Q: How can a nanobody grip a site where small hydrophobic side chains lie among charged groups and exposed backbone? It must cover the greasy parts while giving partners to the polar atoms it takes away from water. The target is chloroplastic Thioredoxin-like 2-2 from Arabidopsis thaliana.

Target sequence: VKVDENVAETEPPKWWERNAPNMVDIHSTEEFLSALSGAGERLVIVEFYGTWCASCRALFPKLCKTAVEHPDIVFLKVNFDENKPMCKSLNVRVLPFFHFYRGADGQLESFSCSLAKVKKAISVSPFPQLELGITLQTKRTTSLFFFDRIYQIL

Starting nanobody: QVQLQESGGGLVQPGSSLRLSCAASGFTFSNYPMAWVRQAPGKGPEWVSSILGLTDTTWYATSVKGRFSISRDNPSKTLYLQMNSLRPEDSAVYYCARTNSVPSLRGIDYRGQGTQVTVSS

Computed backbone of the complex, before any changes:
């Protein structure tokens, strides 16, 4: 039986609603923390986005393709407007924005990288891994490994 | 045409176990996260548990964590809910649901007709 969500309209799903199978939407801080805790030792990539954000729209098909290619990664999508208190607490100021997590059950390790920062690092330096590595160096070896993955996404 | 059919409900005593099944058809089962939702008489729906399509990543409502276990078998297109240590407050109609969001009722686009679980002393 089809459940009443707005899918019965004459329009196709909105671009931000076309998730890859390992992408899920987050609607609150409680959902966010629960999702991280349930991911175990899997890499979790969090995208903060806005429905009116042109850069977010342009990125989304690439992110979905990447998600399908890495079924061992959990992708969380946080709509900025629906989650303003959480986004403020996490100091999210630019969209799209990314956080990376692993080991949620006992120790939450995280680092962040904005798309604008990644694009700037690529255009300015021939060694973008070194710049992102320096920015994320406080998260030890795991952070450097995750740099390589974010570049593949972008 | 998406179809979801639950089974395995029944009348049981407190402390008992039940295993619910959901047969899925009409879509590529492994492409979708799946969920269990329950609704007790006179109450609104309550999200119980969710599982991703490509991995065994699972989430549980606090009221069932440690007692319930969600699983799926993608080759047979079947979703399961193992319910242990059942309590009277677990009595509800249990629905299998396809979703794009966890842990949440939001994003559910299809559900089955449900299977009744009654826990009574």
């Amino acid at each position: 039986v089809k459940v009443d969500e707005n899918v019965a309209e004459t329009e196709p799903p909105k671009w931000w609603e076309r998730n890859a199978p390992n992408m899920v939407d987050i609607h609150s801080t409680e959902e966010f923390l629960s999702a991280l805790s349930g991911a175990g030792e899997r890499l979790v990539i969090v995208e903060f986005y806005g429905t009116w954000c042109a850069s977010c729209r342009a990125l989304f098909p690439k992110l979905c393709k990447t998600a399908v290619e890495h079924p061992d990664i959990v992708f969380l999508k946080v709509n900025f407007d629906e989650n303003k208190p959480m986004c403020k607490s996490l100091n999210v100021r630019v969209l799209p924005f990314f956080h990376f997590y692993r080991g949620a059950d006992g120790q939450l390790e995280s680092f962040s990288c904005s798309l604008a920062k990644v694009k700037k690092a690529i255009s300015v330096s021939p060694f973008p891994q070194l710049e992102l590595g320096i920015t994320l160096q406080t998260k030890r070896t795991t952070s450097l490994f995750f740099f390589d993955r974010i570049y593949q996404i972008l | 045409q998406v179809q979801l059919q639950e089974s395995g409900g029944g009348l049981v005593q407190p402390g008992s176990s039940l295993r619910l099944s959901c047969a899925a058809s009409g879509f590529t089962f492994s492409n979708y996260p799946m969920a269990w939702v329950r609704q007790a008489p006179g109450k609104g729906p309550e999200w119980v548990s969710s599982i991703l399509g490509l991995t065994d990543t699972t989430w549980y409502a606090t009221s069932v964590k440690g007692r319930f276990s969600i699983s799926r078998d993608n080759p047979s297109k079947t979703l399961y809910l193992q319910m242990n240590s059942l309590r009277p407050e677990d009595s509800a109609v249990y629905y299998c649901a396809r979703t794009n969001s966890v842990p949440s009722l939001r994003g559910i686009d299809y559900r089955g007709q449900g299977t009744q679980v009654t826990v009574s002393s």

A: Every structure here is a prediction, and every verdict on binding is computed from those structures, not measured. Numbering is sequential along each chain, with no antibody scheme. Substitutions are always in the binder, and each design is compared with the reference, the best design so far.

Q: What does N31I/S101Y do?

A: N31 in CDR1 rests on target P21, and S101 in CDR3 hydrogen-bonds to the backbone of target D25. By the model, this design is far less likely to bind. It has no reliable placement, perhaps because tyrosine cannot fit where serine does, though either substitution could be responsible.

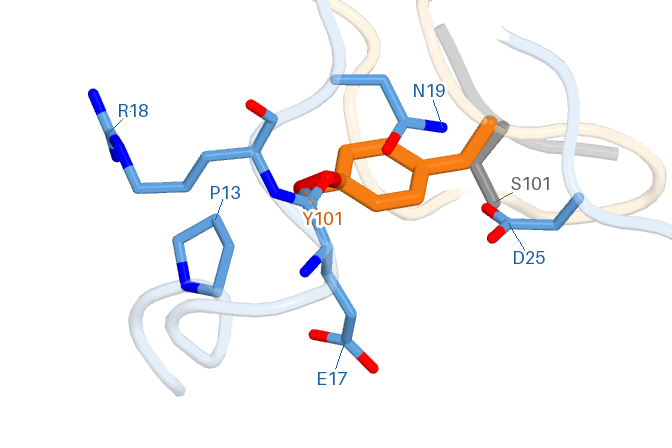
S101Y near target N19 and D25, with the old binder overlaid on the new pose, the old side chain gray, the new orange and target residues blue. Throughout, dashed lines are the polar contacts of just the one model drawn; the discussion ignores those that don't recur across predictions.

Q: And T58L/I108K?

A: T58 in CDR2 grazes target G38, while I108 in CDR3 lies against target V3. The model makes binding less likely and leaves the pose uncertain. A charged lysine may be a poor partner for valine.

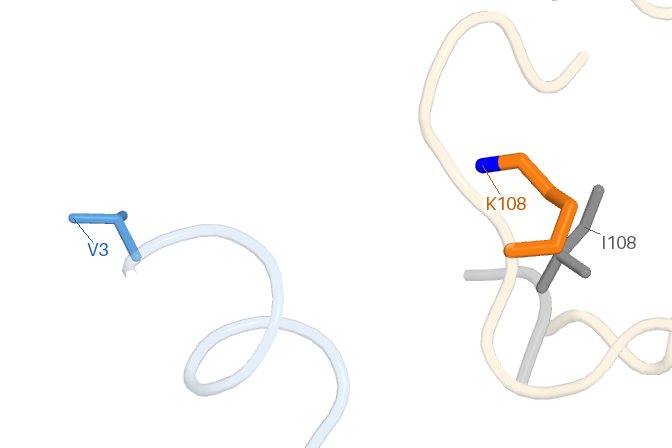
I108K beside target V3.

Q: What about D56G/P103A?

A: D56 in CDR2 skims target R42, and P103 in CDR3 leans on target E31. Predicted binding becomes far more likely, making this the reference. G56 has no stable contact, and A103 brushes target S34. Binder T55, W59 and N100 gain packing against target P71, V74 and D25 respectively, although W59 loses its hydrogen bond to target S34. Smaller, more flexible residues may let their neighbors settle, but neither substitution can be credited alone.

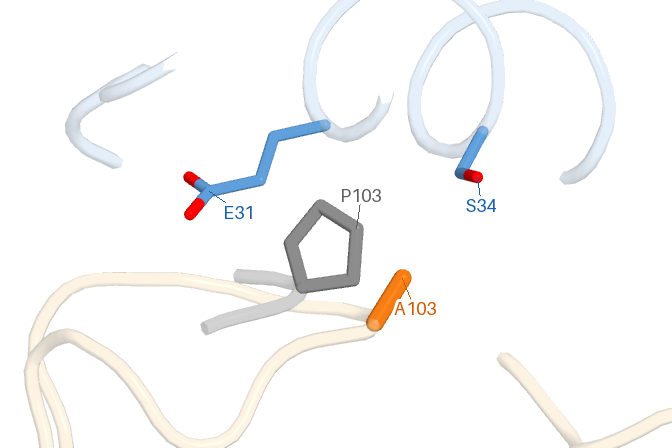
P103A with target E31 and S34.

Q: From there, how does W59Y/G107S fare?

A: W59 in CDR2 covers target A35, G38 and V74 and hydrogen-bonds to the A35 backbone; G107 in CDR3 just reaches target H27. The design is much less likely to bind, by the model, with no dependable pose. Tyrosine may be too small to span that patch.

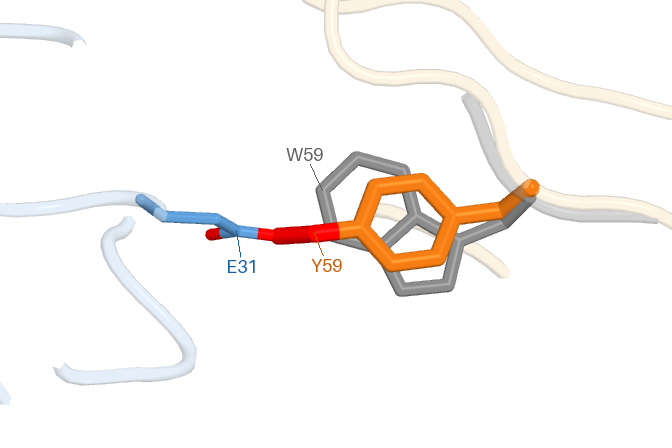
W59Y and target E31, with the old binder overlaid on the new pose.

Q: And W59F/R106S?

A: W59 holds that same patch, and R106 in CDR3 lies against target H27. Again the computed likelihood of binding falls sharply, and placement is uncertain. Phenylalanine lacks the indole's breadth and its NH donor, a plausible cost, though losing the arginine may also matter.

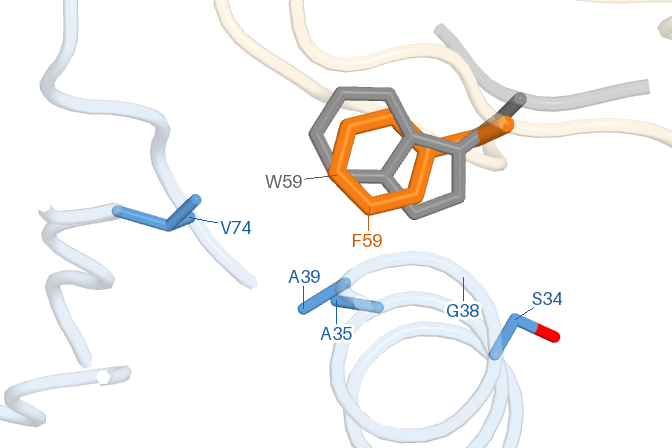
W59F among target A35, G38 and V74.

Q: What comes of N31D/T55G/G56D?

A: N31 grazes target P21, T55 in CDR2 contacts target P71 and hydrogen-bonds to its backbone, and G56 has no regular partner. The model finds binding about as likely as before, so the reference stays. D31 brushes target N19 through P21, G55 loses contact, and D56 forms a salt bridge with target R42. Binder G53 gains a backbone hydrogen bond to target P21, but those to target V1 and V3 disappear. Gains and losses may cancel.

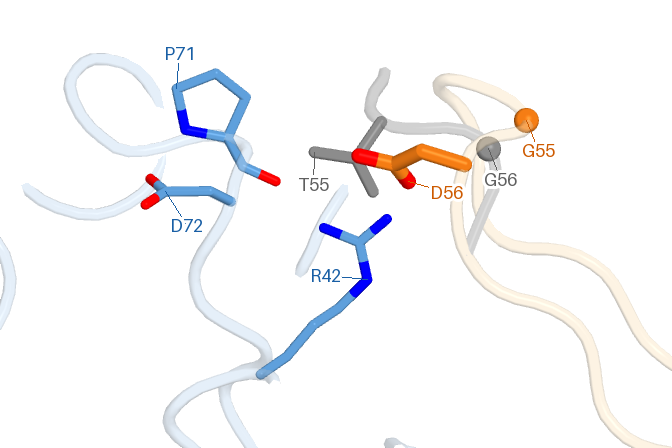
G56D and T55G near target R42, P71 and D72.

Q: How about G53I/L54I?

A: In CDR2, G53 lightly touches target P21, and L54 sits against target P21 and P71. This pair is far less likely to bind in the model. I53 packs against target P21 and N22, but I54 only skims target R42 and P71, and binder T55 and W59 each lose some packing. Bulk at position 53 may displace the rest of the loop.

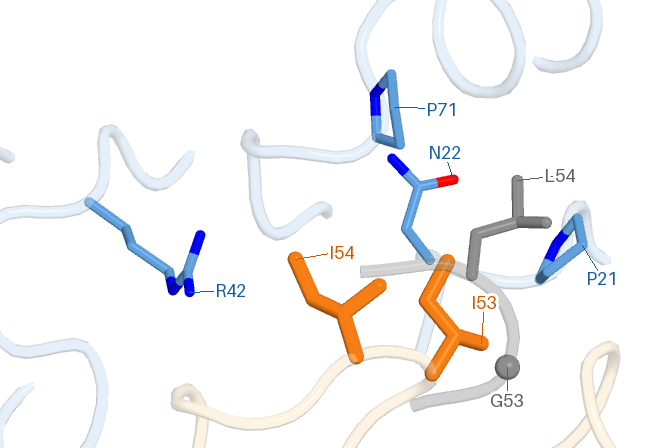
G53I and L54I with target P21, N22, R42 and P71.

Q: What happens with S30I/G53L/Y110L?

A: S30 in CDR1 and G53 both brush target P21, while Y110 in CDR3 rests on target K2. Modelled binding is much less likely, and no convincing pose emerges. Crowding at position 53 could contribute, as could removing an aromatic face from beside the lysine.

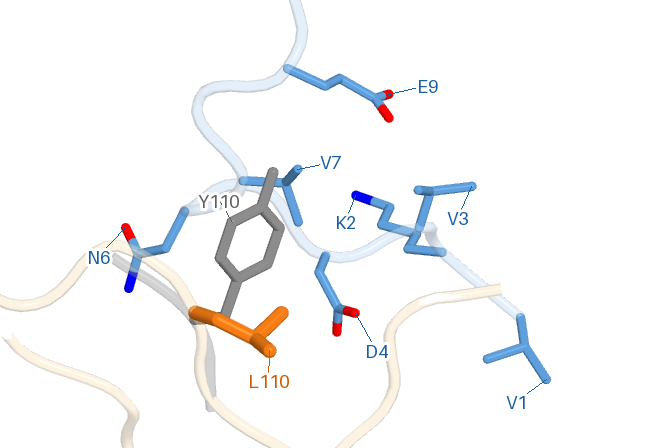
Y110L near target V1, K2 and V3.

Q: And N31D/T55G/V102G?

A: N31 and T55 meet target P21 and P71, and V102 in CDR3 packs against target A35. The model judges this less likely to bind. D31 makes only light contacts, G55 none that persist, and G102 skims target V24, D25 and E31. Binder W59 loses its hydrogen bond to target A35. Since N31D/T55G also appears in a neutral design, suspicion falls on the missing valine, although position 56 differs too.

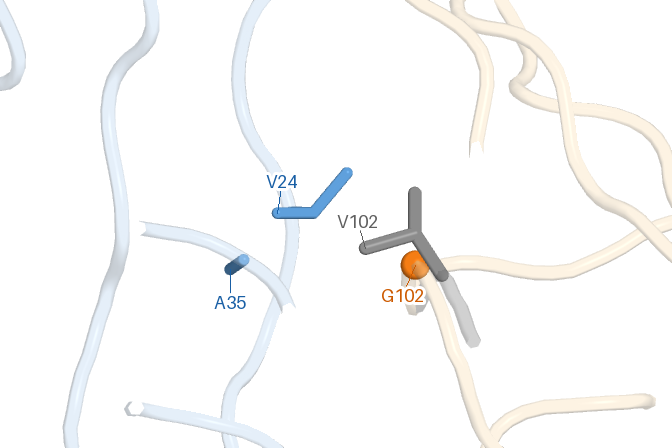
V102G with target V24 and A35.

Q: What does P33T/L54I give?

A: P33 in CDR1 grazes target P21, M23 and V24, and L54 lies on target P21 and P71. Binding is predicted to be less likely. T33 keeps those light contacts and I54 adds target N22, while binder T55, T57 and R111 lose packing against target P71, R42 and V3 respectively. With backbone hydrogen bonds gained as well, the contacts offer no clear explanation.

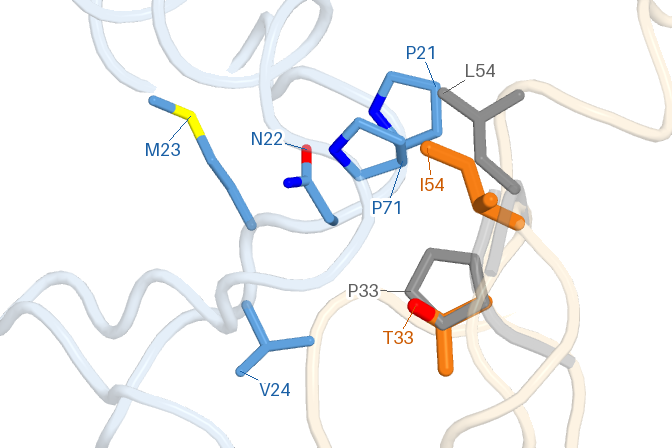
L54I and P33T near target P21, N22, V24 and P71.

Q: And P33T/V102A?

A: P33 has those same glancing contacts, and V102 rests on target A35. By the model, the chance of binding drops steeply. T33 brushes target P21 and V24, and A102 packs against V24. Binder S101 and S104 lose hydrogen bonds to target D25 and E31 respectively, suggesting that valine braces the polar contacts around it.

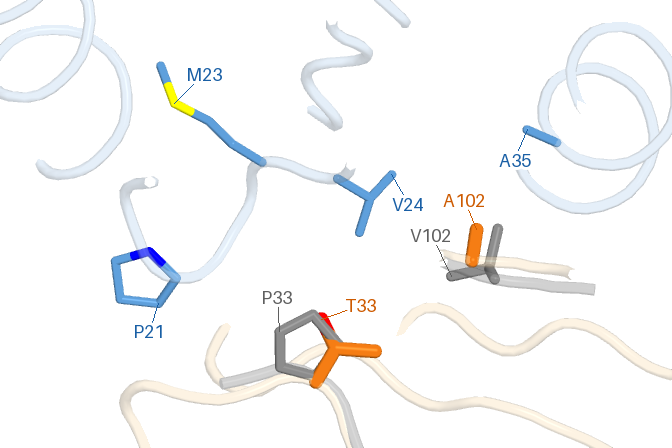
V102A and P33T with target P21, V24 and A35.

Q: What about W59R/N100R/V102T?

A: W59 and V102 both cover target A35, while N100 in CDR3 grips target D25 through packing and hydrogen bonds, including a backbone pairing. The result is far less likely to bind, by the model, and cannot be placed reliably. Long charged side chains and an added hydroxyl probably suit these close contacts poorly.

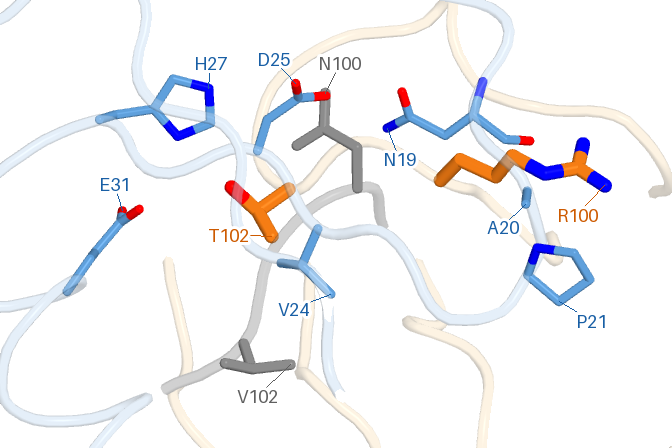
N100R and V102T near target V24, D25, H27 and E31.

Q: How does N100Y/A103H compare?

A: N100 holds target D25, and A103 just reaches target S34. The prediction is that binding becomes much less likely. The pose is unresolved; the rings may be too bulky for a loop running so near the target's backbone.

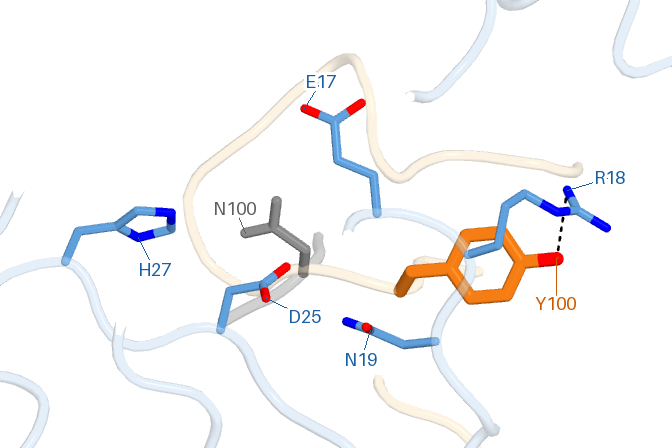
N100Y near target N19, D25 and H27.

Q: What follows from P33T/T55G/L105V?

A: P33 skims target P21, M23 and V24, T55 holds target P71, and L105 in CDR3 has no lasting contact. This design is more likely to bind, by the model, and becomes the reference. T33 still touches lightly, and neither G55 nor V105 has a steady partner. However, the backbones of binder G53 and G56 gain hydrogen bonds to target P21 and R42 respectively. Glycine may ease the CDR2 turn, but those bonds also appear in less favored designs, so they cannot be the whole explanation.

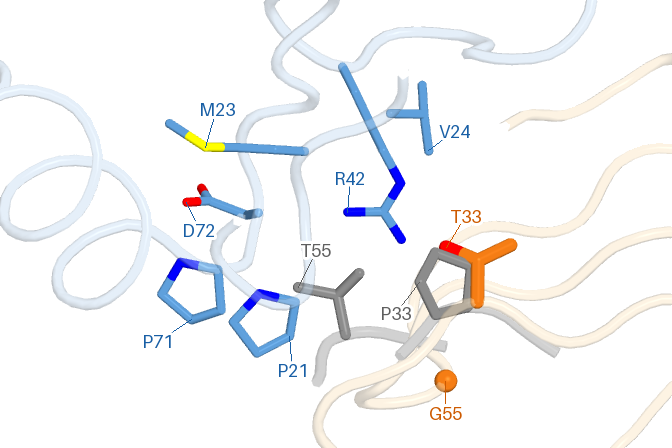
P33T and T55G with target P21, V24, R42 and P71.

Q: And N31D/L54I on that background?

A: N31 grazes target P21, and L54 now only brushes target P21 and P71. The model rates binding slightly more likely, so this becomes the reference. D31 skims target N19 through P21, while I54 packs against target P21, N22 and P71. The backbone hydrogen bond to target R42 passes from binder G56 to G55. Isoleucine may fit better beside G55 than beside the earlier threonine, though its effect is not isolated.

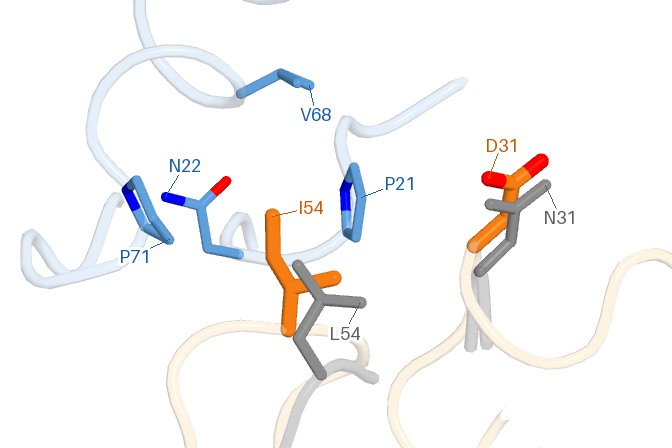
L54I and N31D near target P21, N22 and P71.

Q: What does L52Y/S101K/D109M do?

A: L52 in CDR2 lies on target N22, S101 hydrogen-bonds to target D25 and E31, and D109 in CDR3 pairs its backbone with that of target V3. Computed binding is far less likely, with no trustworthy pose. Lysine might seem suited to those acids, but, like tyrosine earlier, it may overfill serine's place.

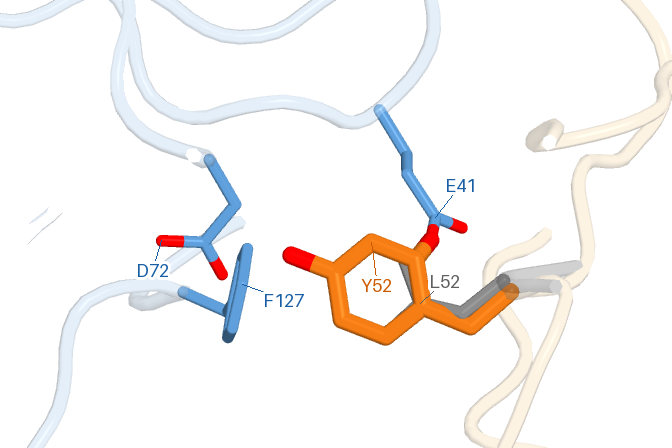
L52Y with target E41, D72 and F127, the old binder overlaid on the new pose.

Q: How about T33A/T57F?

A: T33 now packs against target V24; T57 in CDR2 contacts target R42 and V74 and hydrogen-bonds to the arginine. The model considers this much less likely to bind. A33 loses contact, while F57 spreads over target R42, D72, I73 and V74. Despite new contacts from the binder's N-terminus, its G53 and G55 lose their backbone hydrogen bonds. The added packing may come at the expense of CDR2's fit.

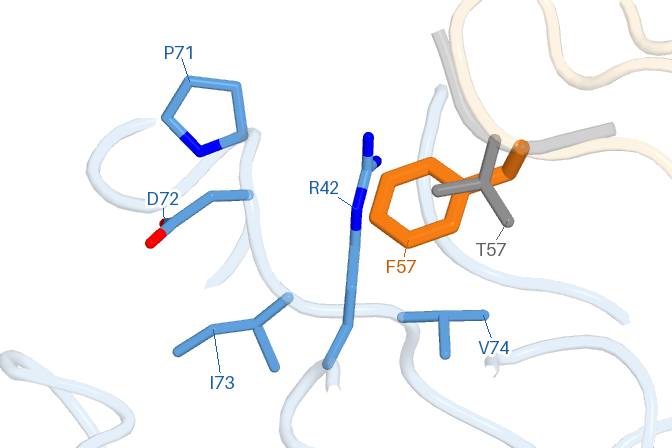
T57F among target R42, D72, I73 and V74.

Q: And T33W/G55I/S104H?

A: T33 rests on target V24, G55 hydrogen-bonds to target R42, and S104 in CDR3 does so to target E31. Binding is far less likely in the prediction, and the placement is doubtful. Each substitution adds bulk, so crowding is a reasonable guess.

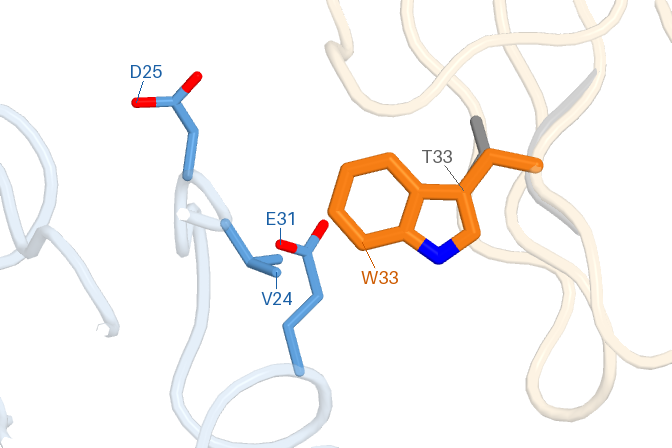
T33W near target V24, D25 and E31, with the old binder overlaid on the new pose.

Q: Which design is best overall?

A: The one carrying N31D/P33T/L54I/T55G/D56G/P103A/L105V. By the model, it is far more likely to bind than the start, and its interface is confidently predicted.

Final sequence: QVQLQESGGGLVQPGSSLRLSCAASGFTFSDYTMAWVRQAPGKGPEWVSSILGIGGTTWYATSVKGRFSISRDNPSKTLYLQMNSLRPEDSAVYYCARTNSVASVRGIDYRGQGTQVTVSS

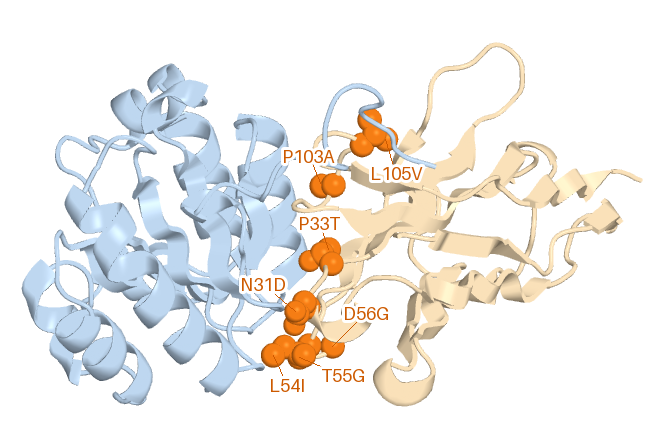
The whole final complex, with the target pale blue, the binder pale orange and side chains that differ from the start as orange spheres.

Q: What does this target want from a binder?

A: The predictions favor compact polar residues in CDR3: N100 and S101 against target D25, and S101 and S104 against target E31. Nonpolar cover comes from binder V102 on target V24 and A35, and from W59 across target A35, G38 and V74, where it also makes a hydrogen bond. Binder I108 through R111 run along target V1 through V3, combining packing with backbone pairing.

In CDR2, they favor glycines at 53 and 55, whose backbones reach target P21 and R42, with hydrophobic I54 against target P21 and P71, and small, polar T57 beside target R42.

They disfavor designs that replace binder W59, shrink V102, or put bulky residues at 53, 57, 100 or 101. Because the substitutions come in groups, these preferences are inferences, and some depend on context: P33T and L54I are disfavored as a pair on one background, yet both belong to the best predicted design.